# A binder notebook for the leucine-rich strands of a PAAR-like protein

## The surface and the starting contacts

The target is a PAAR-like protein from Pseudomonadota, and the binder is a nanobody. The site is a chemical mixture. Target residues Leu11, Leu17, Ile96, Ile97 and Leu99 form a greasy strand surface, but Thr13, Thr19 and Glu21 sit among them, and exposed backbone around Gly9, His16 and Thr52 still needs hydrogen-bond partners. A binder has to cover the grease without leaving the polar groups unsatisfied.

Every structure and binding outcome below was computed by a structure prediction model; none was measured.

Target: MPGFLLHSGALVTCSHLGTAEPMTVSPQVSVSGQPIVTQTSTYGVTACQLPTVSSGAPPCASASWLCGATQVFSNGAPVLLTDSQSVCAPTGTPLIIGLTQFAVKGQ

Starting binder: QVQLQESGGGLVQAGGSLRLSCAASGTISSDSPTGWYRQAPGKEREFVAAIFWNGSTNYADSVKGRFTISRDNAKNTVYLQMNSLKPEDTAVYYCAVLDYDYDYYDKNMYWGQGTQVTVSS

Predicted starting complex, target first:
Amino acid sequence: MPGFLLHSGALVTCSHLGTAEPMTVSPQVSVSGQPIVTQTSTYGVTACQLPTVSSGAPPCASASWLCGATQVFSNGAPVLLTDSQSVCAPTGTPLIIGLTQFAVKGQ
Amino acid sequence: QVQLQESGGGLVQAGGSLRLSCAASGTISSDSPTGWYRQAPGKEREFVAAIFWNGSTNYADSVKGRFTISRDNAKNTVYLQMNSLKPEDTAVYYCAVLDYDYDYYDKNMYWGQGTQVTVSS
Repeated sequence: MPGFLLHSGALVTCSHLGTAEPMTVSPQVSVSGQPIVTQTSTYGVTACQLPTVSSGAPPCASASWLCGATQVFSNGAPVLLTDSQSVCAPTGTPLIIGLTQFAVKGQ
Repeated sequence: QVQLQESGGGLVQAGGSLRLSCAASGTISSDSPTGWYRQAPGKEREFVAAIFWNGSTNYADSVKGRFTISRDNAKNTVYLQMNSLKPEDTAVYYCAVLDYDYDYYDKNMYWGQGTQVTVSS
């Protein structure tokens, strides 16, 4: 599916409103003045407010991507789009991809 | 400057209902992610529910099927409808809004002061 390219400044959260930030970026390509991110970029999650001692999973700490663009790559890795799928550890829940930019789409 | 005002808390018997409101003042985007959290005495604050920019929602397992989060964009207000209340739901309930600065890509969480919900058995 086409979607808008994610850049390093995009609003990304876990399902529990923890803030997710990329640990690496693709410096070769920028949109809206920010480097883009690719499928190989692990996201770090902070401020997830799940309790640390409850019977549920501990708070979201990191996330990885299950898929990215099928036709757009940076350094051999698919770029990420607003419809890219992810999974947080340890919760198993997805990142929620929000605001990025609306000028550049990819597949 | 963002300020959040919770209302709707109170004392209710088990099985009853309450509706919490979180009204935002200032220049907040109507699609800003908003959540409800709660903290019971002697426990950590825990996630209750969130509503995101596209209207999607997420709930803690302990409240699924009983609580509903919704948003009225015209009033800049997020609601938490709490049905089938249990004594275990007794807590101070906080709303929180994640504000995103498009110019600087800053993400700031703003919290309300909290509203007490007490469910008697």

Residues are numbered sequentially along each chain, so nanobody numbers may differ from standard schemes. In the starting model, CDR2 covers the strands with Phe52 and Trp53, while CDR3 supplies Tyr100, Tyr105 and Lys107. Framework residues Tyr37 and Glu44 hydrogen-bond to the target's loops.

## CDR2 and the CDR3 arm

**Round 1** tests P33I + W53Y + K107V. The variant is thought to leave this binder far less able to bind the target. In the lead, Trp53 packs on target Leu11, Ile96, Ile97 and Gly98 and hydrogen-bonds to the backbone of Ile97. Lys107 pairs with Glu21, hydrogen-bonds to the backbone of Ala10 and packs on Leu11 and Thr19, while Pro33 only grazes Leu17. The variant has no reliable modelled placement, so its contacts cannot be read. Valine cannot replace lysine's charge opposite Glu21, which may contribute, but the three mutations are not separated. The starting design remains the current lead.

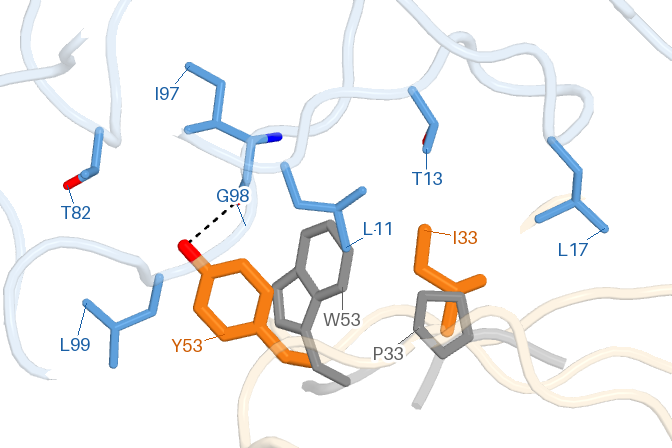
W53Y + P33I beside target residues including Leu11, Leu17, Ile97 and Gly98, with old side chains gray, new ones orange and the target's residues blue. Each close-up shows one of several predicted models, with close polar atoms joined by dashes; the text counts only contacts that most of the models share.

Round 2 tests A96L + Y105F, both in CDR3. Applied to the current lead, the pair is predicted to disfavor binding strongly. Ala96 has no steady target contact beforehand. Tyr105 packs on His7, Gly9 and Gln34 and hydrogen-bonds to the backbone of Ser32, a bond phenylalanine cannot make. Whether that loss matters here is uncertain, because the model gives no trustworthy pose for the variant. Neither mutation is kept.

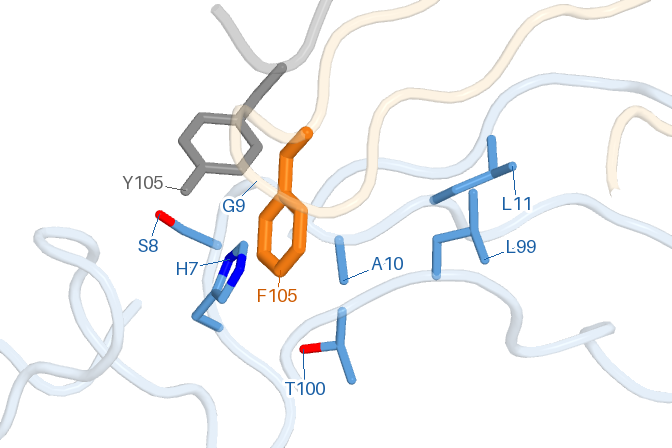
Y105F laid onto the earlier design's pose, near target residues His7, Gly9, Leu11 and Leu99.

Round 3 tests Y100V + K107P. Where both are made, this binder's predicted affinity slips a long way. Tyr100 starts with a hydrogen bond to the backbone of Gly9 and packing on Ala10, Leu11 and Leu99; Lys107 has the Glu21 salt bridge described above. Valine has no hydroxyl and proline no charge, so both polar links would probably be lost. Again no dependable pose emerges to confirm it, and the lead is unchanged.

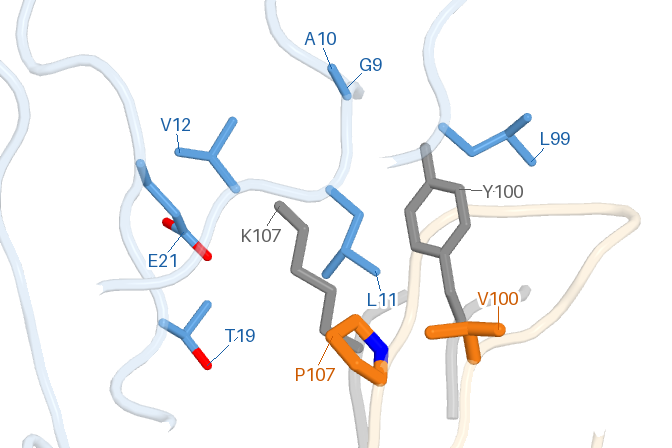
K107P + Y100V near target residues Gly9, Leu11, Thr19, Glu21 and Leu99.

## The strand centre and the Thr19 edge

Round 4 tests W53L in CDR2 with M109Y in CDR3. The binding call is a predicted improvement over the current lead. Leu53 gives up most of tryptophan's contacts, including the backbone hydrogen bond, and packs on Gly98 and Leu99. Met109 had only brushed Leu17; Tyr109 packs on Leu17 and Ala47 and hydrogen-bonds to Thr19 and to the backbone of Leu17 and Thr19. The new polar contacts plausibly outweigh what position 53 loses, though the pair was not split. Both mutations carry forward.

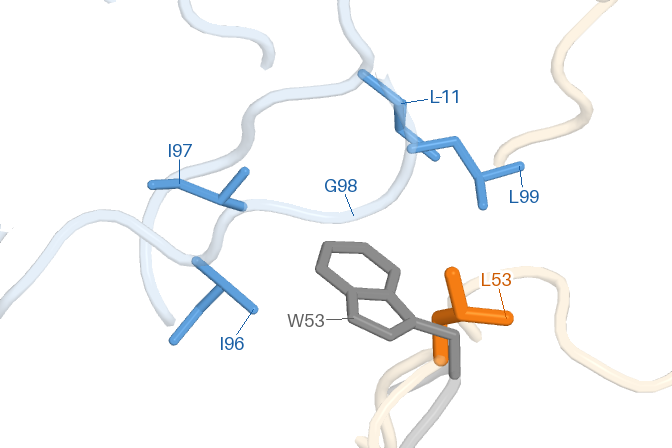
W53L near target residues Leu11, Ile96, Ile97, Gly98 and Leu99.

## CDR1 over Leu99, and the His7 pocket

Round 5 tests D31Y + Y105F. The variant is thought to leave this binder better able to bind the target. Asp31 has no steady contact beforehand, whereas Tyr31 packs on Leu99. Phe105 loses the hydrogen bond to the backbone of Ser32 but keeps its packing on His7, Gly9 and Gln34. Swapping an acid for an aromatic ring beside a leucine is a likely source of gain, although the pair hides each share. Y105F also appeared in round 2, with a different partner and the opposite result. Both mutations join the lead.

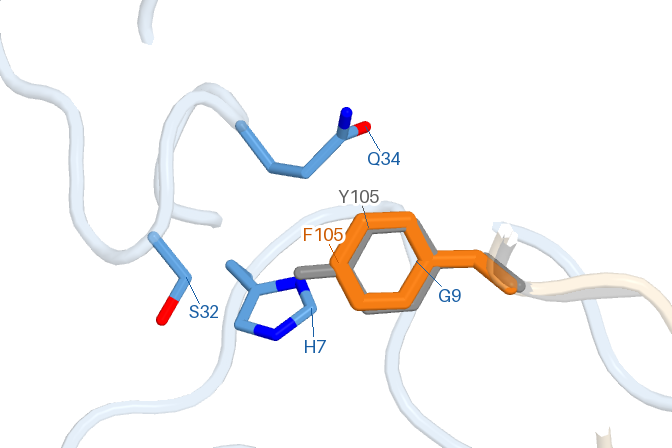
Y105F near target residues His7, Gly9, Ser32 and Gln34.

## Asn58, Leu98 and the floor of the site

Round 6 tests N58T + L98Q. Applied to the current lead, this pair is predicted to disfavor binding strongly. Thr58 keeps asparagine's contacts with Ser15, including the hydrogen bond to its backbone. Gln98 still packs on Leu11, as Leu98 did, and adds a hydrogen bond to Thr19. Elsewhere, binder Glu44 loses its contacts with Pro51 and Thr52. A polar amide may suit the greasy surroundings of Leu11 poorly, but the local contacts do not account for so large a drop. The lead stands.

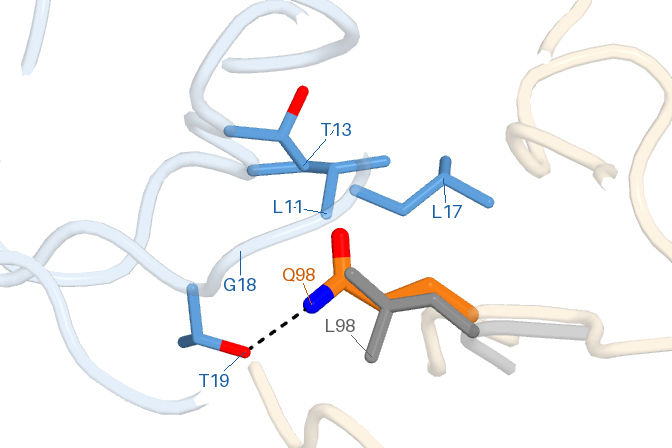
L98Q near target residues Leu11, Thr13, Leu17, Gly18 and Thr19.

Round 7 tests A50E + F105L. Where both are made, predicted affinity slips far below the lead's. Ala50 packs on Leu17, and Phe105 packs on His7, Gly9 and Gln34. Glutamate would bring a charge towards a leucine, a probable mismatch, while leucine removes the aromatic ring at 105. With no reliable pose, the damage cannot be assigned to either one. Neither is kept.

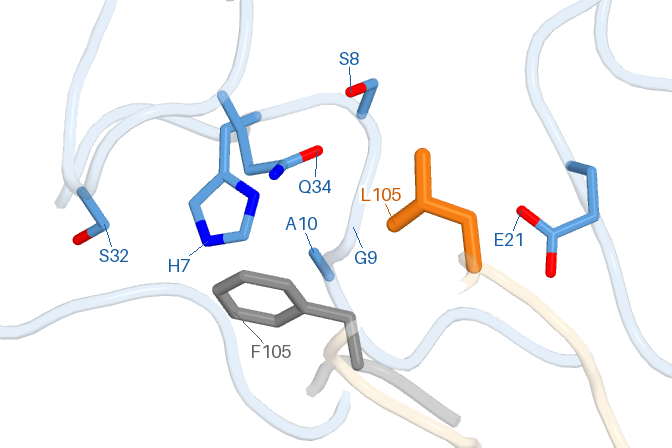
F105L laid onto the earlier design's pose, near target residues His7, Gly9, Ser32 and Gln34.

Round 8 tests T34S + L53V + A96L. The binding call is a predicted improvement over the current lead. Ser34, like Thr34, makes only slight contact with Leu17. Val53 packs on Gly98, which Leu53 hardly met, and Leu96 packs on Leu17, where Ala96 had little reach. Glu44 loses its contacts with the Thr52 side chain. More greasy contact with Leu17 is a reasonable explanation, but three mutations share the result. A96L was also in the losing pair of round 2, so its value may depend on its surroundings. All three carry forward.

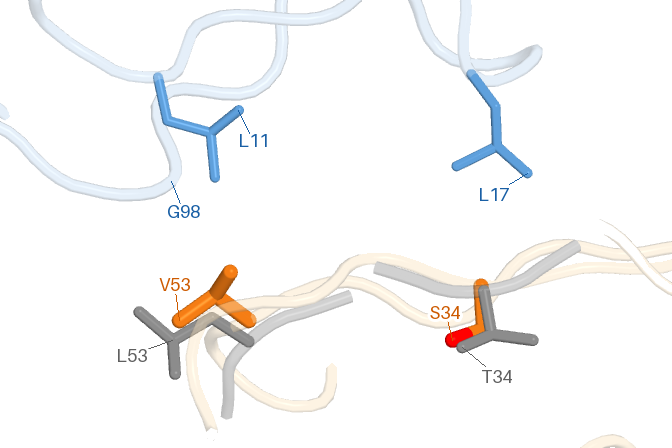
L53V + T34S near target residues Leu11, Leu17 and Gly98.

## Tyr100 and Tyr102 along CDR3

Round 9 tests Y100L alone. The variant is thought to leave this binder far less able to bind the target. Leu100 still packs on Leu11 and Leu99, but the hydrogen bond to the backbone of Gly9 and the contact with Ala10 disappear. Tyr31 gains contact with Phe102, yet binder Val53 loses Gly98. Since much of the greasy packing survives, the missing polar contact is the likelier problem. Tyr100 stays.

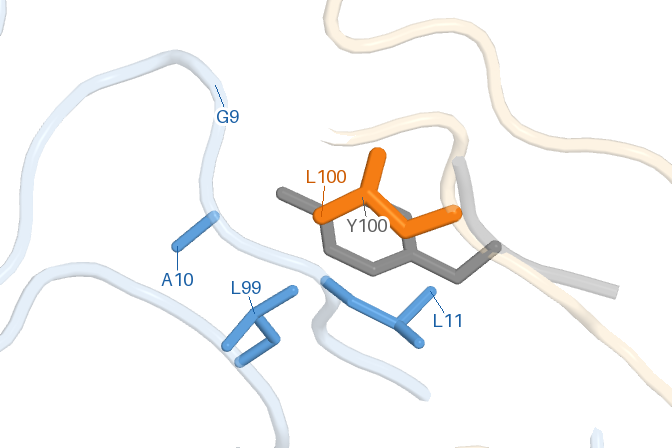
Y100L near target residues Gly9, Ala10, Leu11 and Leu99.

Round 10 tests Y102R alone. Applied to the current lead, it is predicted to be roughly binding-neutral. Tyr102 packs on Leu99 and Phe102 of the target; Arg102 keeps only Leu99. Arginine's long aliphatic stretch may be enough to cover that leucine. The mutation is not carried forward.

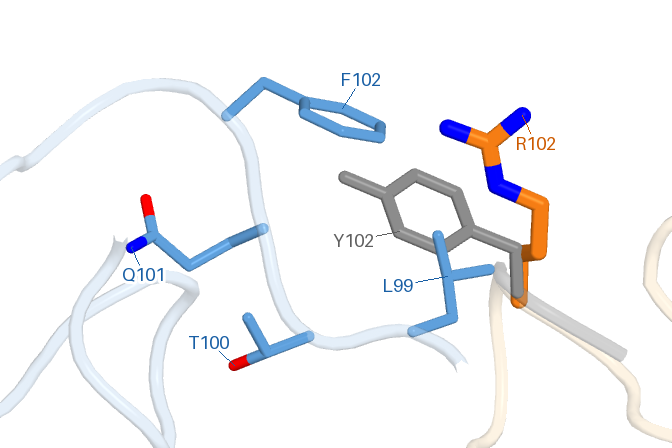
Y102R near target residues Leu99, Thr100, Gln101 and Phe102.

## Position 33 between Thr13 and Leu17

Round 11 tests P33N alone. Where it is made, this binder's predicted affinity climbs. Pro33 packs on Leu11. Asn33 instead hydrogen-bonds to Thr13 and packs on Leu17, while binder Val53 picks up the contact with Leu11. A polar side chain that satisfies a threonine without exposing the leucines is a plausible reason for the gain. Asn33 enters the lead.

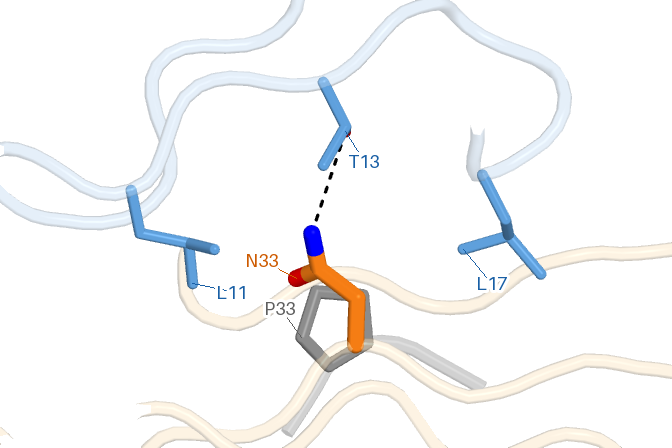
P33N near target residues Leu11, Thr13 and Leu17.

## Aromatic and charged swaps around the lead

Round 12 tests Y31W + N54V + Y109W. The binding call is predicted weakening relative to the current lead. Trp31 keeps the Leu99 contact, and Val54 packs on Gly98. Trp109 packs on Leu17 and Gly18 and keeps a hydrogen bond to the Thr19 side chain, but loses those to the backbone of Leu17 and Thr19. Val53 also leaves Leu11. Those lost polar contacts may explain the decline, though the three mutations remain entangled. None is kept.

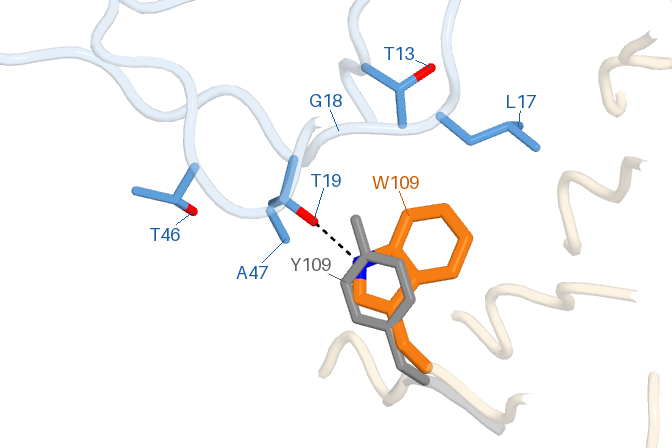
Y109W near target residues Leu17, Gly18, Thr19 and Ala47.

Round 13 tests Y100R + Y109I. The variant is thought to leave this binder far less able to bind the target. Arg100 keeps a hydrogen bond to the backbone of Gly9 and gains a salt bridge with Glu21, but no longer packs on Ala10, Leu11 or Leu99. Ile109 retains only a faint touch on Thr19, without tyrosine's hydrogen bonds. The added charge pairing apparently does not make up for these combined losses. The lead is unchanged.

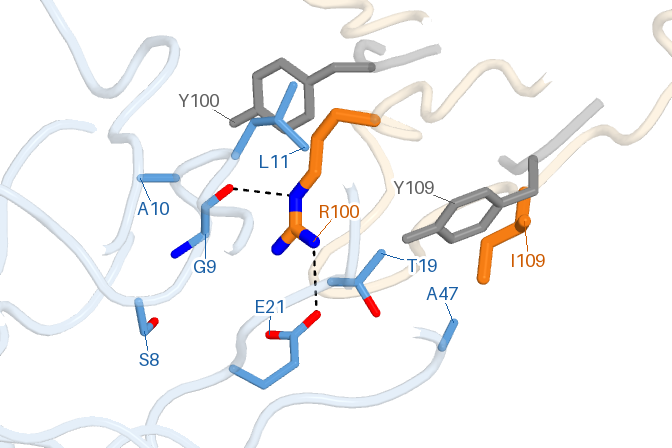
Y100R + Y109I near target residues Gly9, Leu11, Thr19, Glu21 and Ala47.

Round 14 tests F105W + Y109K. Applied to the current lead, the pair is predicted to be about binding-neutral. Trp105 keeps phenylalanine's packing on His7, Gly9 and Gln34 and adds Ser32. Lys109 gives up Thr19 but hydrogen-bonds to the backbone of Leu17 and Ala47. Preserved aromatic packing and replacement polar contacts fit an even result, though one mutation could be masking the other. Neither is carried forward.

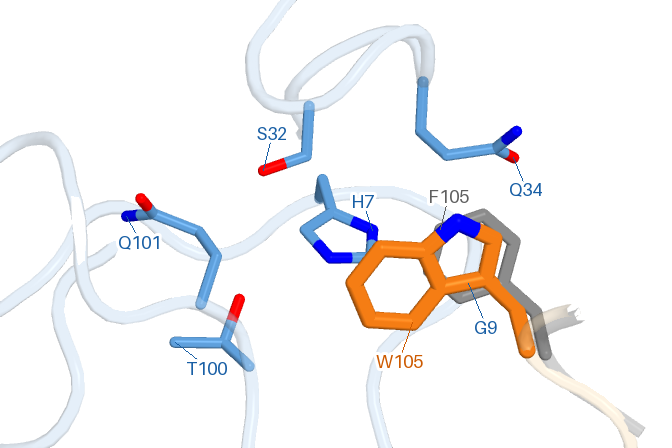
F105W near target residues His7, Gly9, Ser32 and Gln34.

Round 15 tests Y31M + N33H. Where both are made, predicted affinity slips far below the lead's. Met31 has no steady contact, so tyrosine's packing on Leu99 is gone. His33 packs on Leu11, Thr13 and Leu17 but lacks asparagine's hydrogen bond to Thr13. Losing that polar link may matter more than the added packing, but the pair leaves this open. Tyr31 and Asn33 stay.

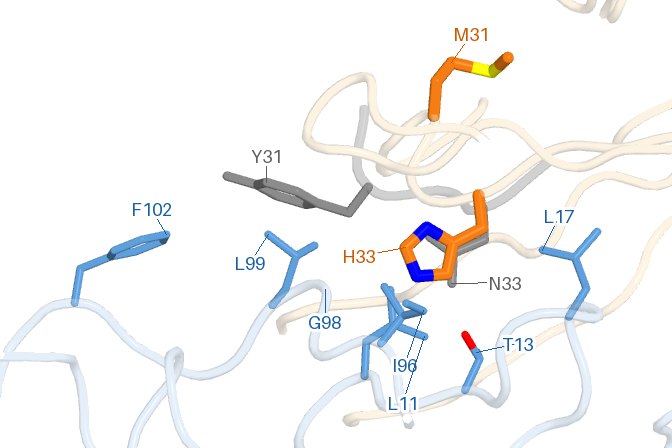
N33H + Y31M near target residues Leu11, Thr13, Leu17 and Leu99.

Round 16 tests A50Y + L96W + Y102F. The binding call is severe predicted weakening relative to the current lead. Ala50 and Leu96 both pack on Leu17, and Tyr102 packs on Leu99, Gln101 and Phe102. Two much larger side chains around Leu17 may crowd the interface, but no dependable pose is available to test that. None of the three is kept.

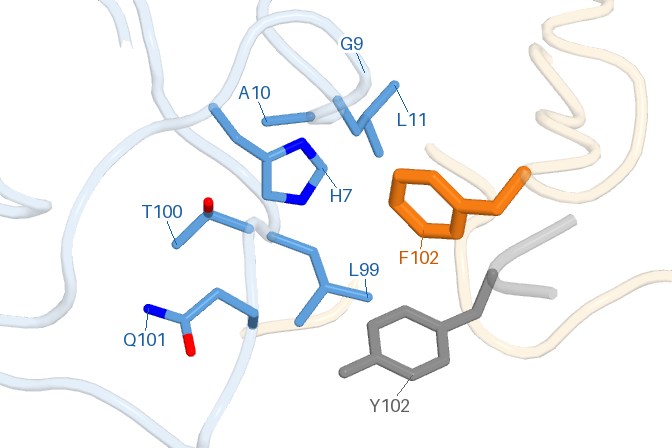
Y102F laid onto the earlier design's pose, near target residues Gly9, Leu11, Leu99 and Gln101.

## The assembled interface

The best design overall is the lead set in round 11. It carries D31Y, P33N, T34S, W53V, A96L, Y105F and M109Y, and is predicted to bind far better than the starting binder.

Final binder: QVQLQESGGGLVQAGGSLRLSCAASGTISSYSNSGWYRQAPGKEREFVAAIFVNGSTNYADSVKGRFTISRDNAKNTVYLQMNSLKPEDTAVYYCLVLDYDYDYFDKNYYWGQGTQVTVSS

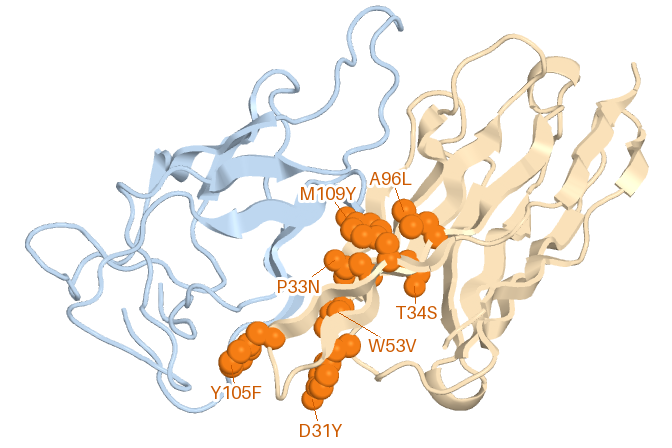
The whole final complex, with the target pale blue, the binder pale orange and the side chains that differ from the start shown as orange spheres.

## What this target wants from a binder

The predictions favor greasy cover over the leucines, combined with side chains that reach the polar groups between them. Tyr100 is the clearest anchor: leucine alone at that position is strongly disfavored, and the valine and arginine variants also fail, though each had a partner. It seems to need both an aromatic surface and a hydrogen bond to the backbone of Gly9. Asn33 has similarly direct support, pairing with Thr13 while packing on Leu17.

Other lessons are less certain because mutations came together. Position 109 favors a side chain that hydrogen-bonds to nearby backbone: tyrosine does so in the best design, lysine looks tolerable, and tryptophan and isoleucine appear only in weaker variants. Position 105 seems to want an aromatic ring, and Tyr31 suits Leu99. Modest greasy side chains fit at 53 and 96, while Ala50 is best left small and uncharged. Lys107, opposite Glu21, is worth keeping, since both variants that replace it fail. Position 102 is more forgiving, as arginine alone is nearly neutral.

The changes to avoid are those that trade away polar contacts for grease alone, or gain a charge pair at the expense of packing on the leucines.